Scientist: The target is the circadian clock protein KaiB from Flavobacterium sp.

Target sequence: MSPKSTHAVENINKICNSYLADNYELEIVDISHQPQLAVEYQIIGIPTLVRLAPNPIRMILGDLSDTNKVLKILDISI

Starting nanobody sequence: QVKLQESGGGLVQPGGSLRLSCASSVPLRSSLGSGWYRQAPGKQRELVAGISRDGSTTYADSVKGRFTISRDDAKNTVFLQMNSLTTEDTAVYYCNALFPGEYFQDLYWGQGTQVTVSS

A model of the two together, with the target as the first chain:
Amino acid sequence: MSPKSTHAVENINKICNSYLADNYELEIVDISHQPQLAVEYQIIGIPTLVRLAPNPIRMILGDLSDTNKVLKILDISI
Amino acid sequence: QVKLQESGGGLVQPGGSLRLSCASSVPLRSSLGSGWYRQAPGKQRELVAGISRDGSTTYADSVKGRFTISRDDAKNTVFLQMNSLTTEDTAVYYCNALFPGEYFQDLYWGQGTQVTVSS
């Protein structure tokens, strides 16, 4: 796993624990082992965070290092 | 807020043709691309055909030469012309469209339309 992907996993875990408590499900996917998901979600780079709910499906490219930006993009109230 | 509405599905005999339509509530020229996908019972959803903003197209190997994707920007509609249909084409067909945002992208799906190829 690349350093950026490792940072993204760390950052999303922190965000979920800090702002969503138990109101989330998180799945870590190695896209090299499941390339069909890149086609389904039209993923163009890694790491990518895919928010499956609510609609629409939203994708954020990068390591998720700017917490306030990620919260705003995901429409998480604080 | 974006809504995609499929139509044109139905029952057709092998060798027949159908034309699917996907109407968008917002301009499709604003999207990065749109496409048609299908899901047969017990199978994963698969790409059938895609069309990018610049009009470039792509097709699954199983439909090349038989299916044609096109887009009418004035009608905000993407089409799938399906010819020479076989029973293997039976599935629910979904359209989608990908819209850009600042630092993110939003993917919208339609509700699906059933295509059944049976004698």
């Amino acid at each position: 796993m690349s350093p950026k992907s490792t940072h993204a996993v760390e950052n999303i875990n922190k965000i979920c624990n800090s702002y969503l408590a138990d109101n989330y499900e998180l799945e870590i996917v190695d896209i090299s082992h499941q390339p069909q998901l890149a086609v389904e979600y039209q993923i163009i780079g890694i790491p990518t965070l895919v928010r499956l709910a609510p609609n629409p499906i939203r994708m954020i490219l990068g390591d998720l290092s700017d917490t306030n930006k990620v919260l705003k993009i995901l429409d998480i109230s604080i | 807020q974006v809504k995609l509405q499929e139509s044109g599905g139905g029952l057709v005999q092998p060798g027949g043709s159908l034309r699917l339509s996907c109407a968008s509530s917002v301009p499709l020229r604003s999207s990065l691309g749109s496409g048609w996908y299908r899901q047969a019972p017990g199978k994963q959803r698969e790409l059938v055909a895609g069309i990018s903003r610049d009009g470039s197209t792509t097709y699954a190997d199983s439909v090349k030469g038989r299916f044609t994707i096109s887009r009418d920007d004035a009608k905000n509609t993407v089409f799938l012309q399906m010819n020479s249909l076989t029973t293997e084409d039976t599935a629910v067909y979904y359209c989608n469209a990908l819209f850009p945002g600042e630092y993110f992208q939003d993917l919208y799906w339609g509700q699906g339309t059933q295509v059944t190829v049976s004698s």

Colleague: All the structures and binding effects we discuss are computed predictions, not measurements.

Scientist: Numbering each chain sequentially, take the nanobody edits p.Phe104Tyr and p.Gln105Pro together. Is that a gain, a loss or neutral?

Colleague: A large predicted loss. In the starting design, these CDR3 residues do different jobs: Phe104 rests against the target's Arg58 and Ile73, while Gln105 forms a backbone hydrogen bond with the target's Met59. The variant has no reliable pose. Tyrosine adds a hydroxyl and proline removes a backbone NH, and either could be responsible.

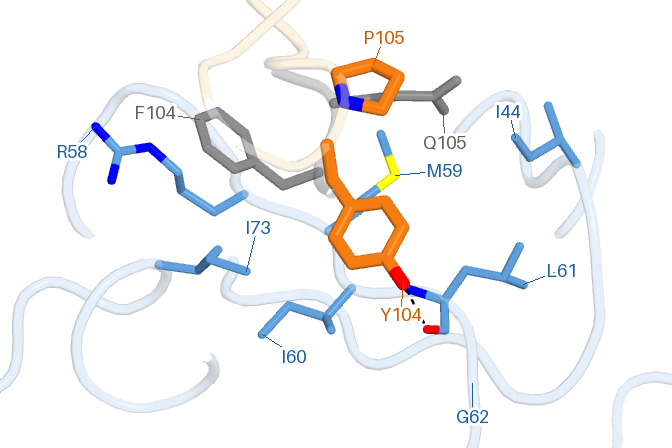
Close-up of p.Phe104Tyr and p.Gln105Pro near the target's Arg58, Met59 and Ile73, with old side chains gray, new ones orange and target residues blue. Throughout, dashed lines are the polar contacts of just the one model drawn; only those that persist from model to model count as bonds in the text.

Scientist: Would you keep p.Leu107Phe or drop it?

Colleague: Drop it; predicted binding suffers badly. Leu107, in CDR3, touches the target's Tyr41, and its backbone hydrogen-bonds to the target's Ile57. With phenylalanine, no convincing pose emerges. The larger, rigid ring may not fit where the backbones come so close.

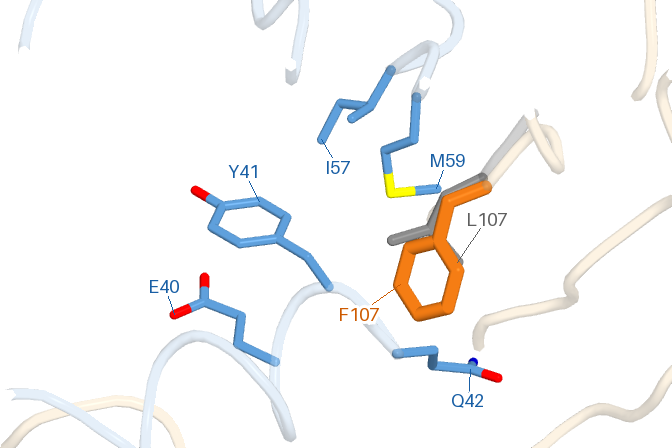
The p.Leu107Phe variant laid onto the earlier pose, near the target's Tyr41, Gln42 and Ile57.

Scientist: How does p.Phe104Leu alone change binding?

Colleague: It erodes predicted binding sharply. The ring's contacts with the target's Arg58 and Ile73 give way to an uncertain pose. Leucine is still hydrophobic, so I infer that this site also needs phenylalanine's size or flat face.

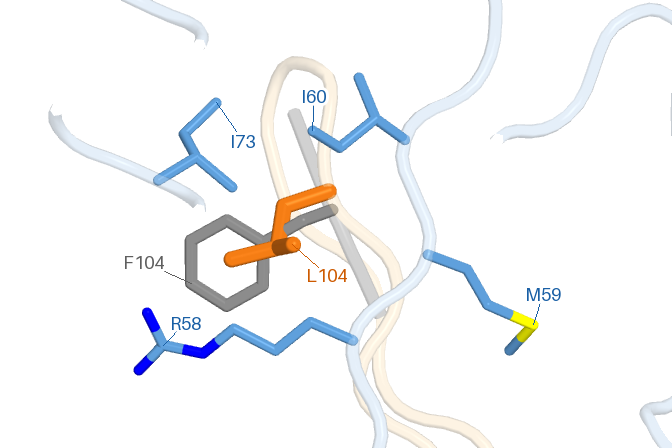
Close-up of p.Phe104Leu with the target's Arg58, Ile60 and Ile73.

Scientist: Is binding gained or reduced with p.Leu107Pro?

Colleague: Greatly reduced, in the prediction, with no dependable pose. Proline lacks leucine's reach toward the target's Tyr41 and cannot donate a backbone hydrogen bond, which probably disrupts pairing with the target's Ile57.

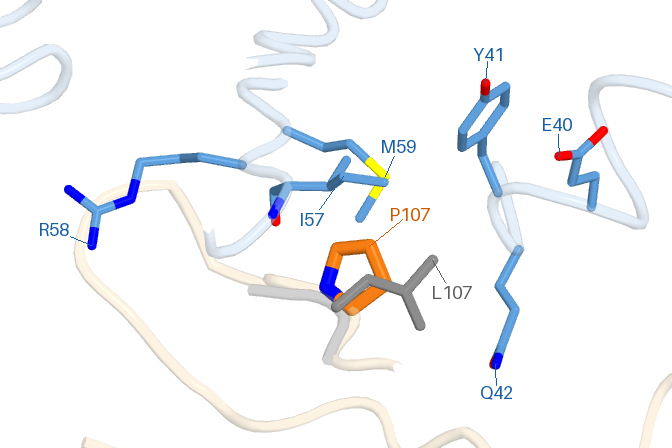
The p.Leu107Pro variant laid onto the earlier pose, near the target's Tyr41 and Ile57.

Scientist: How would you label p.Gln105Ser?

Colleague: A predicted gain, and it becomes the working design. Serine makes the same backbone hydrogen bond to the target's Met59 that glutamine does, so the contacts don't explain the improvement. A shorter side chain may simply be easier to accommodate beside that strand.

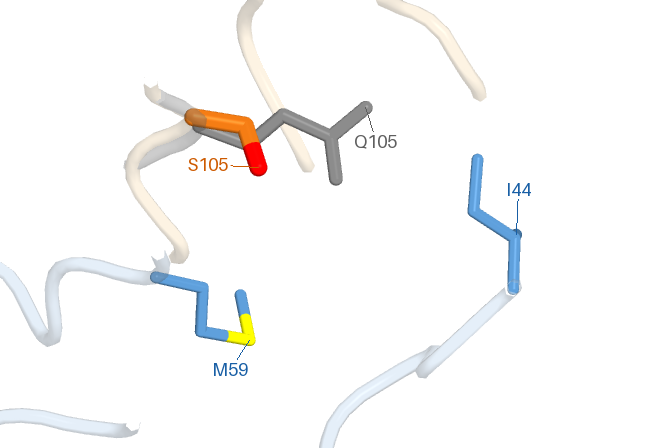
Close-up of p.Gln105Ser with the target's Ile44 and Met59.

Scientist: With Ser105 in place, would you keep p.Leu98Val plus p.Asp106Gly?

Colleague: Drop them; modelled binding is far worse. In CDR3, Leu98 lies against the target's Gln42, while Asp106 touches the target's Pro56 and forms a salt bridge with its Arg58. The variant has no trustworthy pose. Valine shortens one contact residue, and glycine removes a charge and loosens the backbone, but their effects can't be separated.

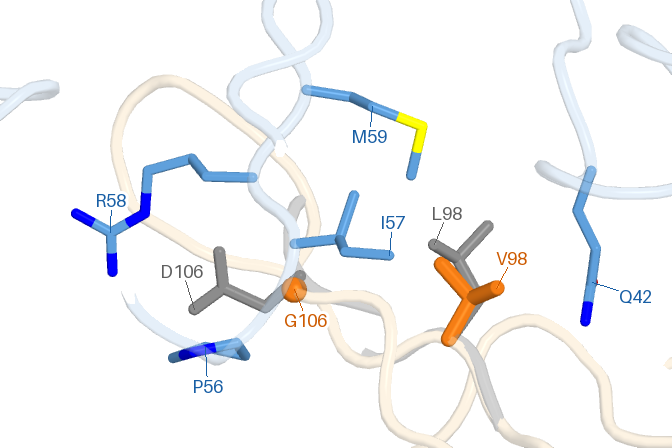
The p.Leu98Val and p.Asp106Gly variant laid onto the earlier pose, near the target's Gln42, Pro56 and Arg58.

Scientist: What does p.Asn96Leu do?

Colleague: It severely weakens predicted binding. In the working design, Asn96 of CDR3 hydrogen-bonds to Gln42, in a target loop. Leucine is similar in size but its side chain cannot hydrogen-bond, which may be why the pose becomes unreliable.

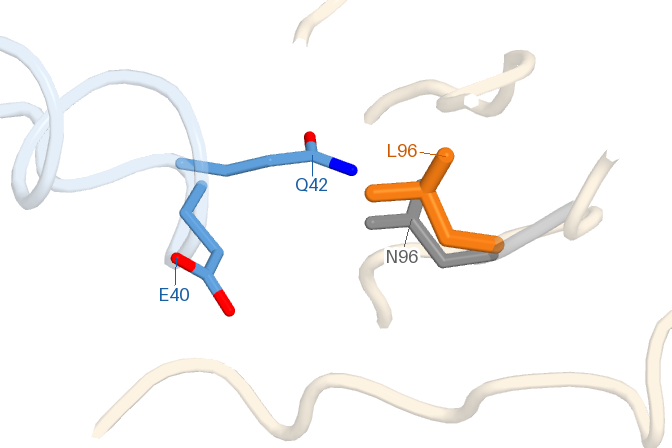
The p.Asn96Leu variant laid onto the earlier pose, near the target's Glu40 and Gln42.

Scientist: Does p.Phe104His raise or reduce binding?

Colleague: It reduces predicted binding greatly. Histidine retains the contacts with the target's Arg58 and Ile73 and adds a hydrogen bond to Arg58, while the binder's Tyr103 now reaches Ile73 too. Those additions don't account for the loss. Perhaps a smaller, polar ring covers Ile73 less well, at a cost the hydrogen bond doesn't repay.

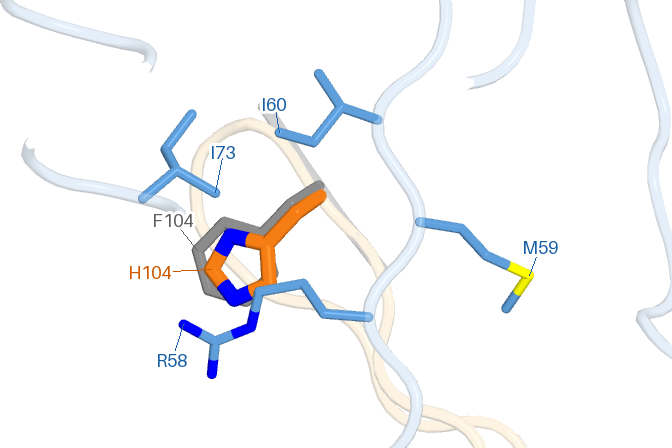
Close-up of p.Phe104His with the target's Arg58 and Ile73.

Scientist: Is p.Ser105Pro a gain, a loss or neutral?

Colleague: A large computed loss. Serine's backbone pairs with the target's Met59, whereas proline leaves no credible pose, probably because its ring restricts the backbone and replaces the NH. Proline could therefore explain the earlier result with Tyr104 by itself, which leaves tyrosine's own effect unknown.

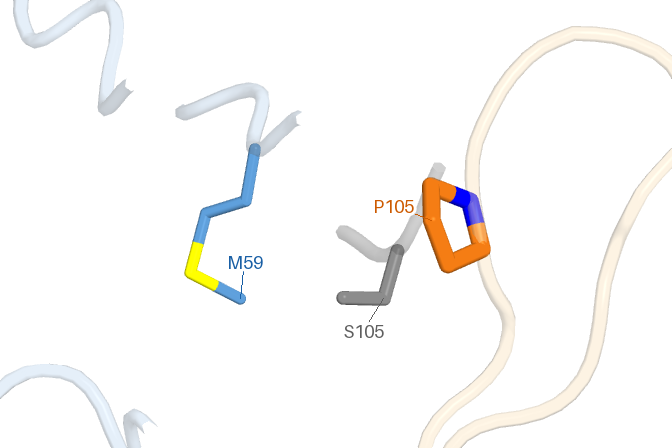
Close-up of p.Ser105Pro with the target's Met59.

Scientist: Keep or drop p.Asn96Arg?

Colleague: Drop it; binding is expected to fall steeply. Asparagine's hydrogen bond to the target's Gln42 gives way to an unresolved pose. Arginine can donate hydrogen bonds, but it is long and charged. Taken with the leucine result, this suggests the position needs a side chain that is both compact and polar.

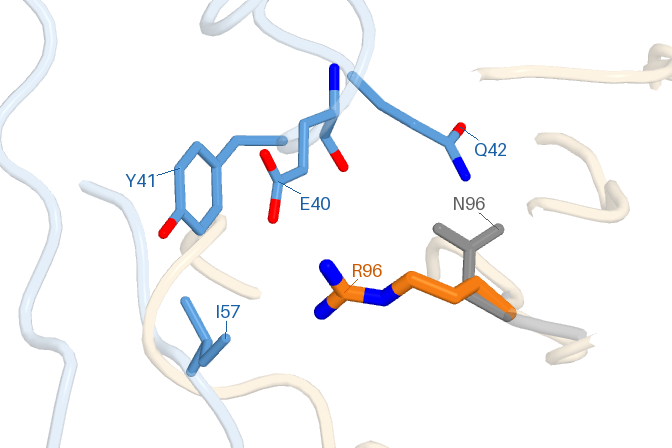
The p.Asn96Arg variant laid onto the earlier pose, near the target's Glu40, Tyr41 and Gln42.

Scientist: How does p.Tyr103Met affect binding?

Colleague: It leaves predicted binding about as it is. Tyrosine and methionine both lean on the target's Lys69 from this CDR3 position, so the aromatic ring and hydroxyl seem dispensable. The working design retains Tyr103.

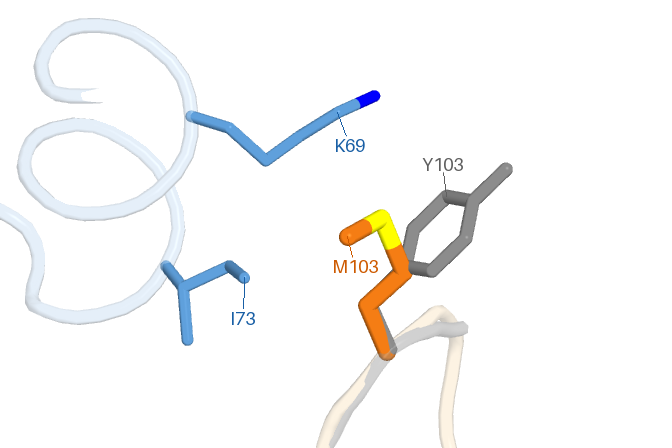
Close-up of p.Tyr103Met with the target's Lys69 and Ile73.

Scientist: Is binding gained or reduced with p.Phe104Ile and p.Asp106Tyr?

Colleague: Much reduced, by prediction, and the pose is uncertain. Both original residues engage the target's Arg58, one by packing and the other by charge. Isoleucine gives up the flat ring, and tyrosine trades the salt bridge for bulk beside the target's Pro56. Either or both could matter.

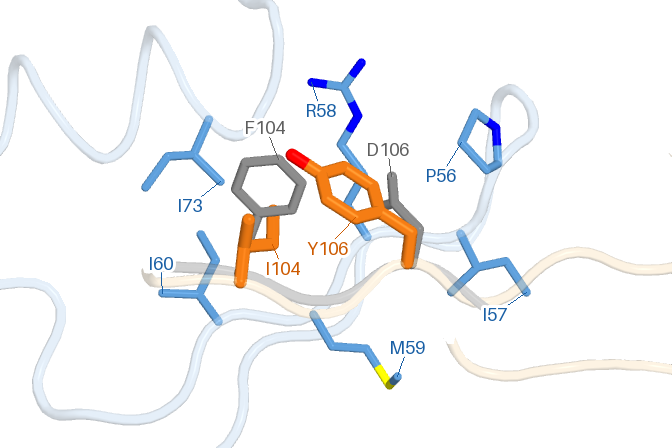
Close-up of p.Phe104Ile and p.Asp106Tyr with the target's Pro56, Arg58 and Ile73.

Scientist: What label goes on p.Gly33Ser together with p.Tyr103Gly?

Colleague: A predicted gain, and both join Ser105 in the working design. Gly33, in CDR1, only grazes the target's Gln42, whereas serine hydrogen-bonds to it. Gly103 gives up tyrosine's contact with the target's Lys69 and just brushes its Ile60 and Ile73. The new hydrogen bond may help, as may a more flexible CDR3, but neither edit can take the credit alone.

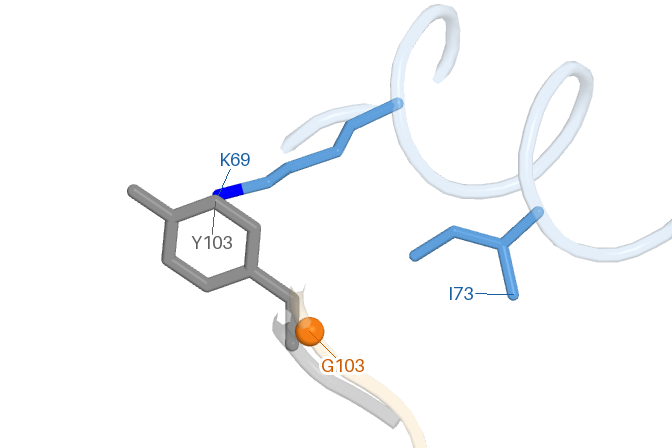
Close-up of p.Tyr103Gly with the target's Lys69 and Ile73.

Scientist: Would you keep p.Ser33Gly combined with p.Leu98Phe?

Colleague: No; predicted binding suffers heavily. Phe98 extends leucine's contact with the target's Gln42 to its Tyr41 and Met59. However, Gly33 makes no steady contact, and both Ser33's and Asn96's hydrogen bonds to Gln42 disappear. The ring may crowd that polar arrangement, though removing serine could also contribute.

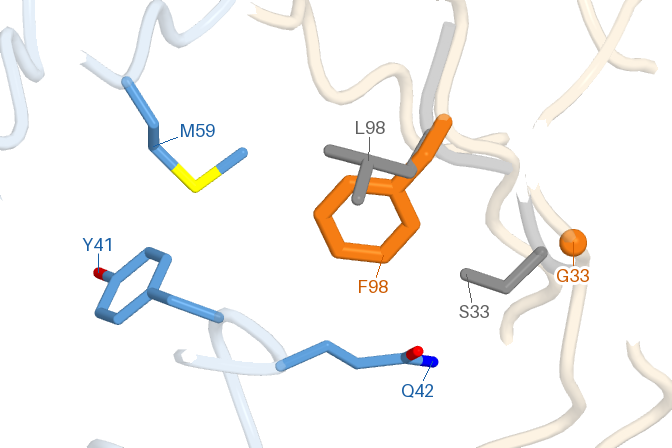
Close-up of p.Leu98Phe and p.Ser33Gly with the target's Tyr41, Gln42 and Met59.

Scientist: What do p.Phe104Gln and p.Ser105Lys do together?

Colleague: They erode predicted binding. Gln104 still lies against the target's Arg58 and Ile73, and Lys105 preserves the backbone bond to its Met59, so the contacts offer no clear explanation. Losing the nonpolar ring or lengthening the side chain at 105 would each fit the earlier designs.

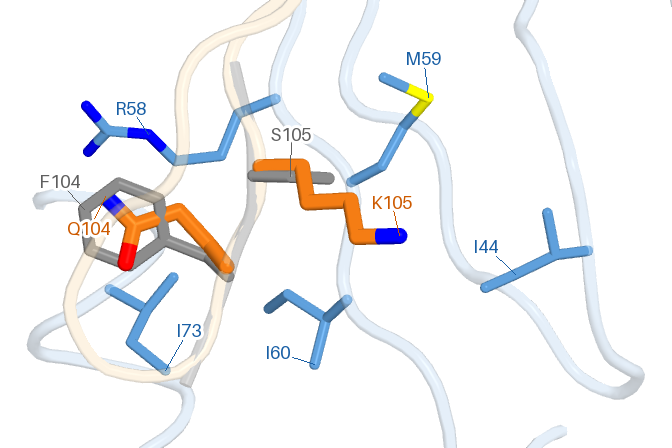
Close-up of p.Phe104Gln and p.Ser105Lys with the target's Arg58, Met59 and Ile73.

Scientist: Is binding gained or reduced with p.Leu98His and p.Phe104Ile?

Colleague: Strongly reduced in the prediction, with no reliable pose. Histidine puts a polar ring where leucine meets the target's Gln42, and isoleucine replaces the ring against its Arg58 and Ile73. Both sites change at once, so the cause stays open.

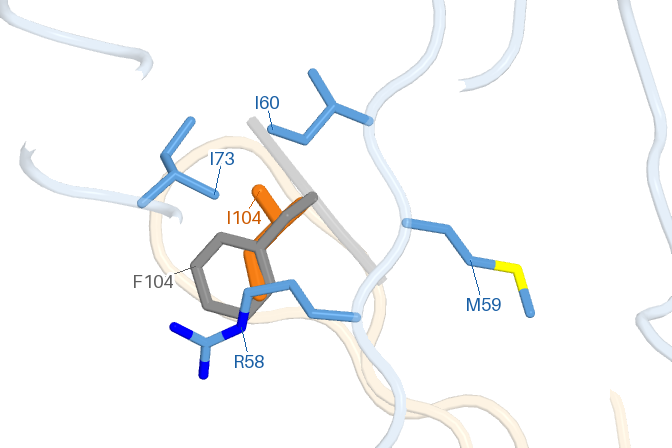
Close-up of p.Phe104Ile with the target's Arg58, Ile60 and Ile73.

Scientist: Which design comes out best overall?

Colleague: The one carrying p.Gly33Ser, p.Tyr103Gly and p.Gln105Ser. It is predicted to bind far better than the start, with a confidently modelled interface.

Final sequence: QVKLQESGGGLVQPGGSLRLSCASSVPLRSSLSSGWYRQAPGKQRELVAGISRDGSTTYADSVKGRFTISRDDAKNTVFLQMNSLTTEDTAVYYCNALFPGEGFSDLYWGQGTQVTVSS

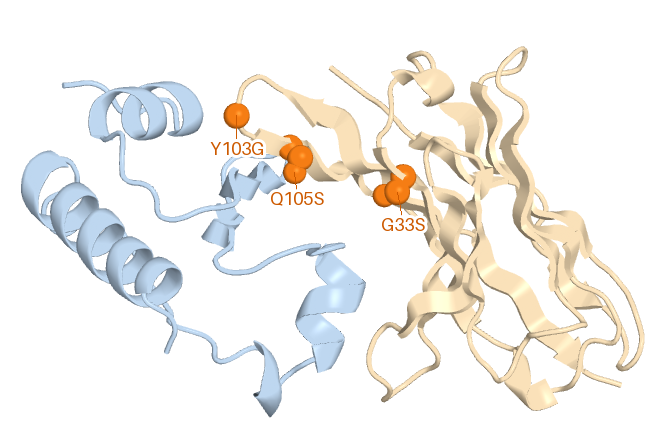
The whole final complex, with the target pale blue, the binder pale orange and side chains that differ from the start as orange spheres.

Scientist: So what does this target want from a binder?

Colleague: The predictions favor a CDR3 that pairs with the target's strand, through backbone bonds from Ser105 to Met59 and from Leu107 to Ile57. Small serine suits 105, and leucine suits the space beside the target's Tyr41. Between them, acidic Asp106 meets the target's Arg58, although it is never changed alone. Phe104 supplies a nonpolar ring against Arg58 and Ile73, and no design replacing it does as well. Position 103 is more forgiving and needs no large side chain.

Around the target's Gln42, the predictions favor compact hydrogen-bonding partners, Ser33 and Asn96, with Leu98 packed alongside. The binder's Tyr108 covers the target's Pro56, while framework residues Tyr37 and Leu47 meet its Val39 and Trp109 meets its Glu40, though no edit tests these.

The predictions argue against proline at 105 or 107, phenylalanine at 107, a smaller or more polar replacement at 104, and a greasy or long, charged residue at 96. Added contacts are no guarantee of better predicted binding, especially when the hydrogen bonds to the target's Gln42 are lost in exchange.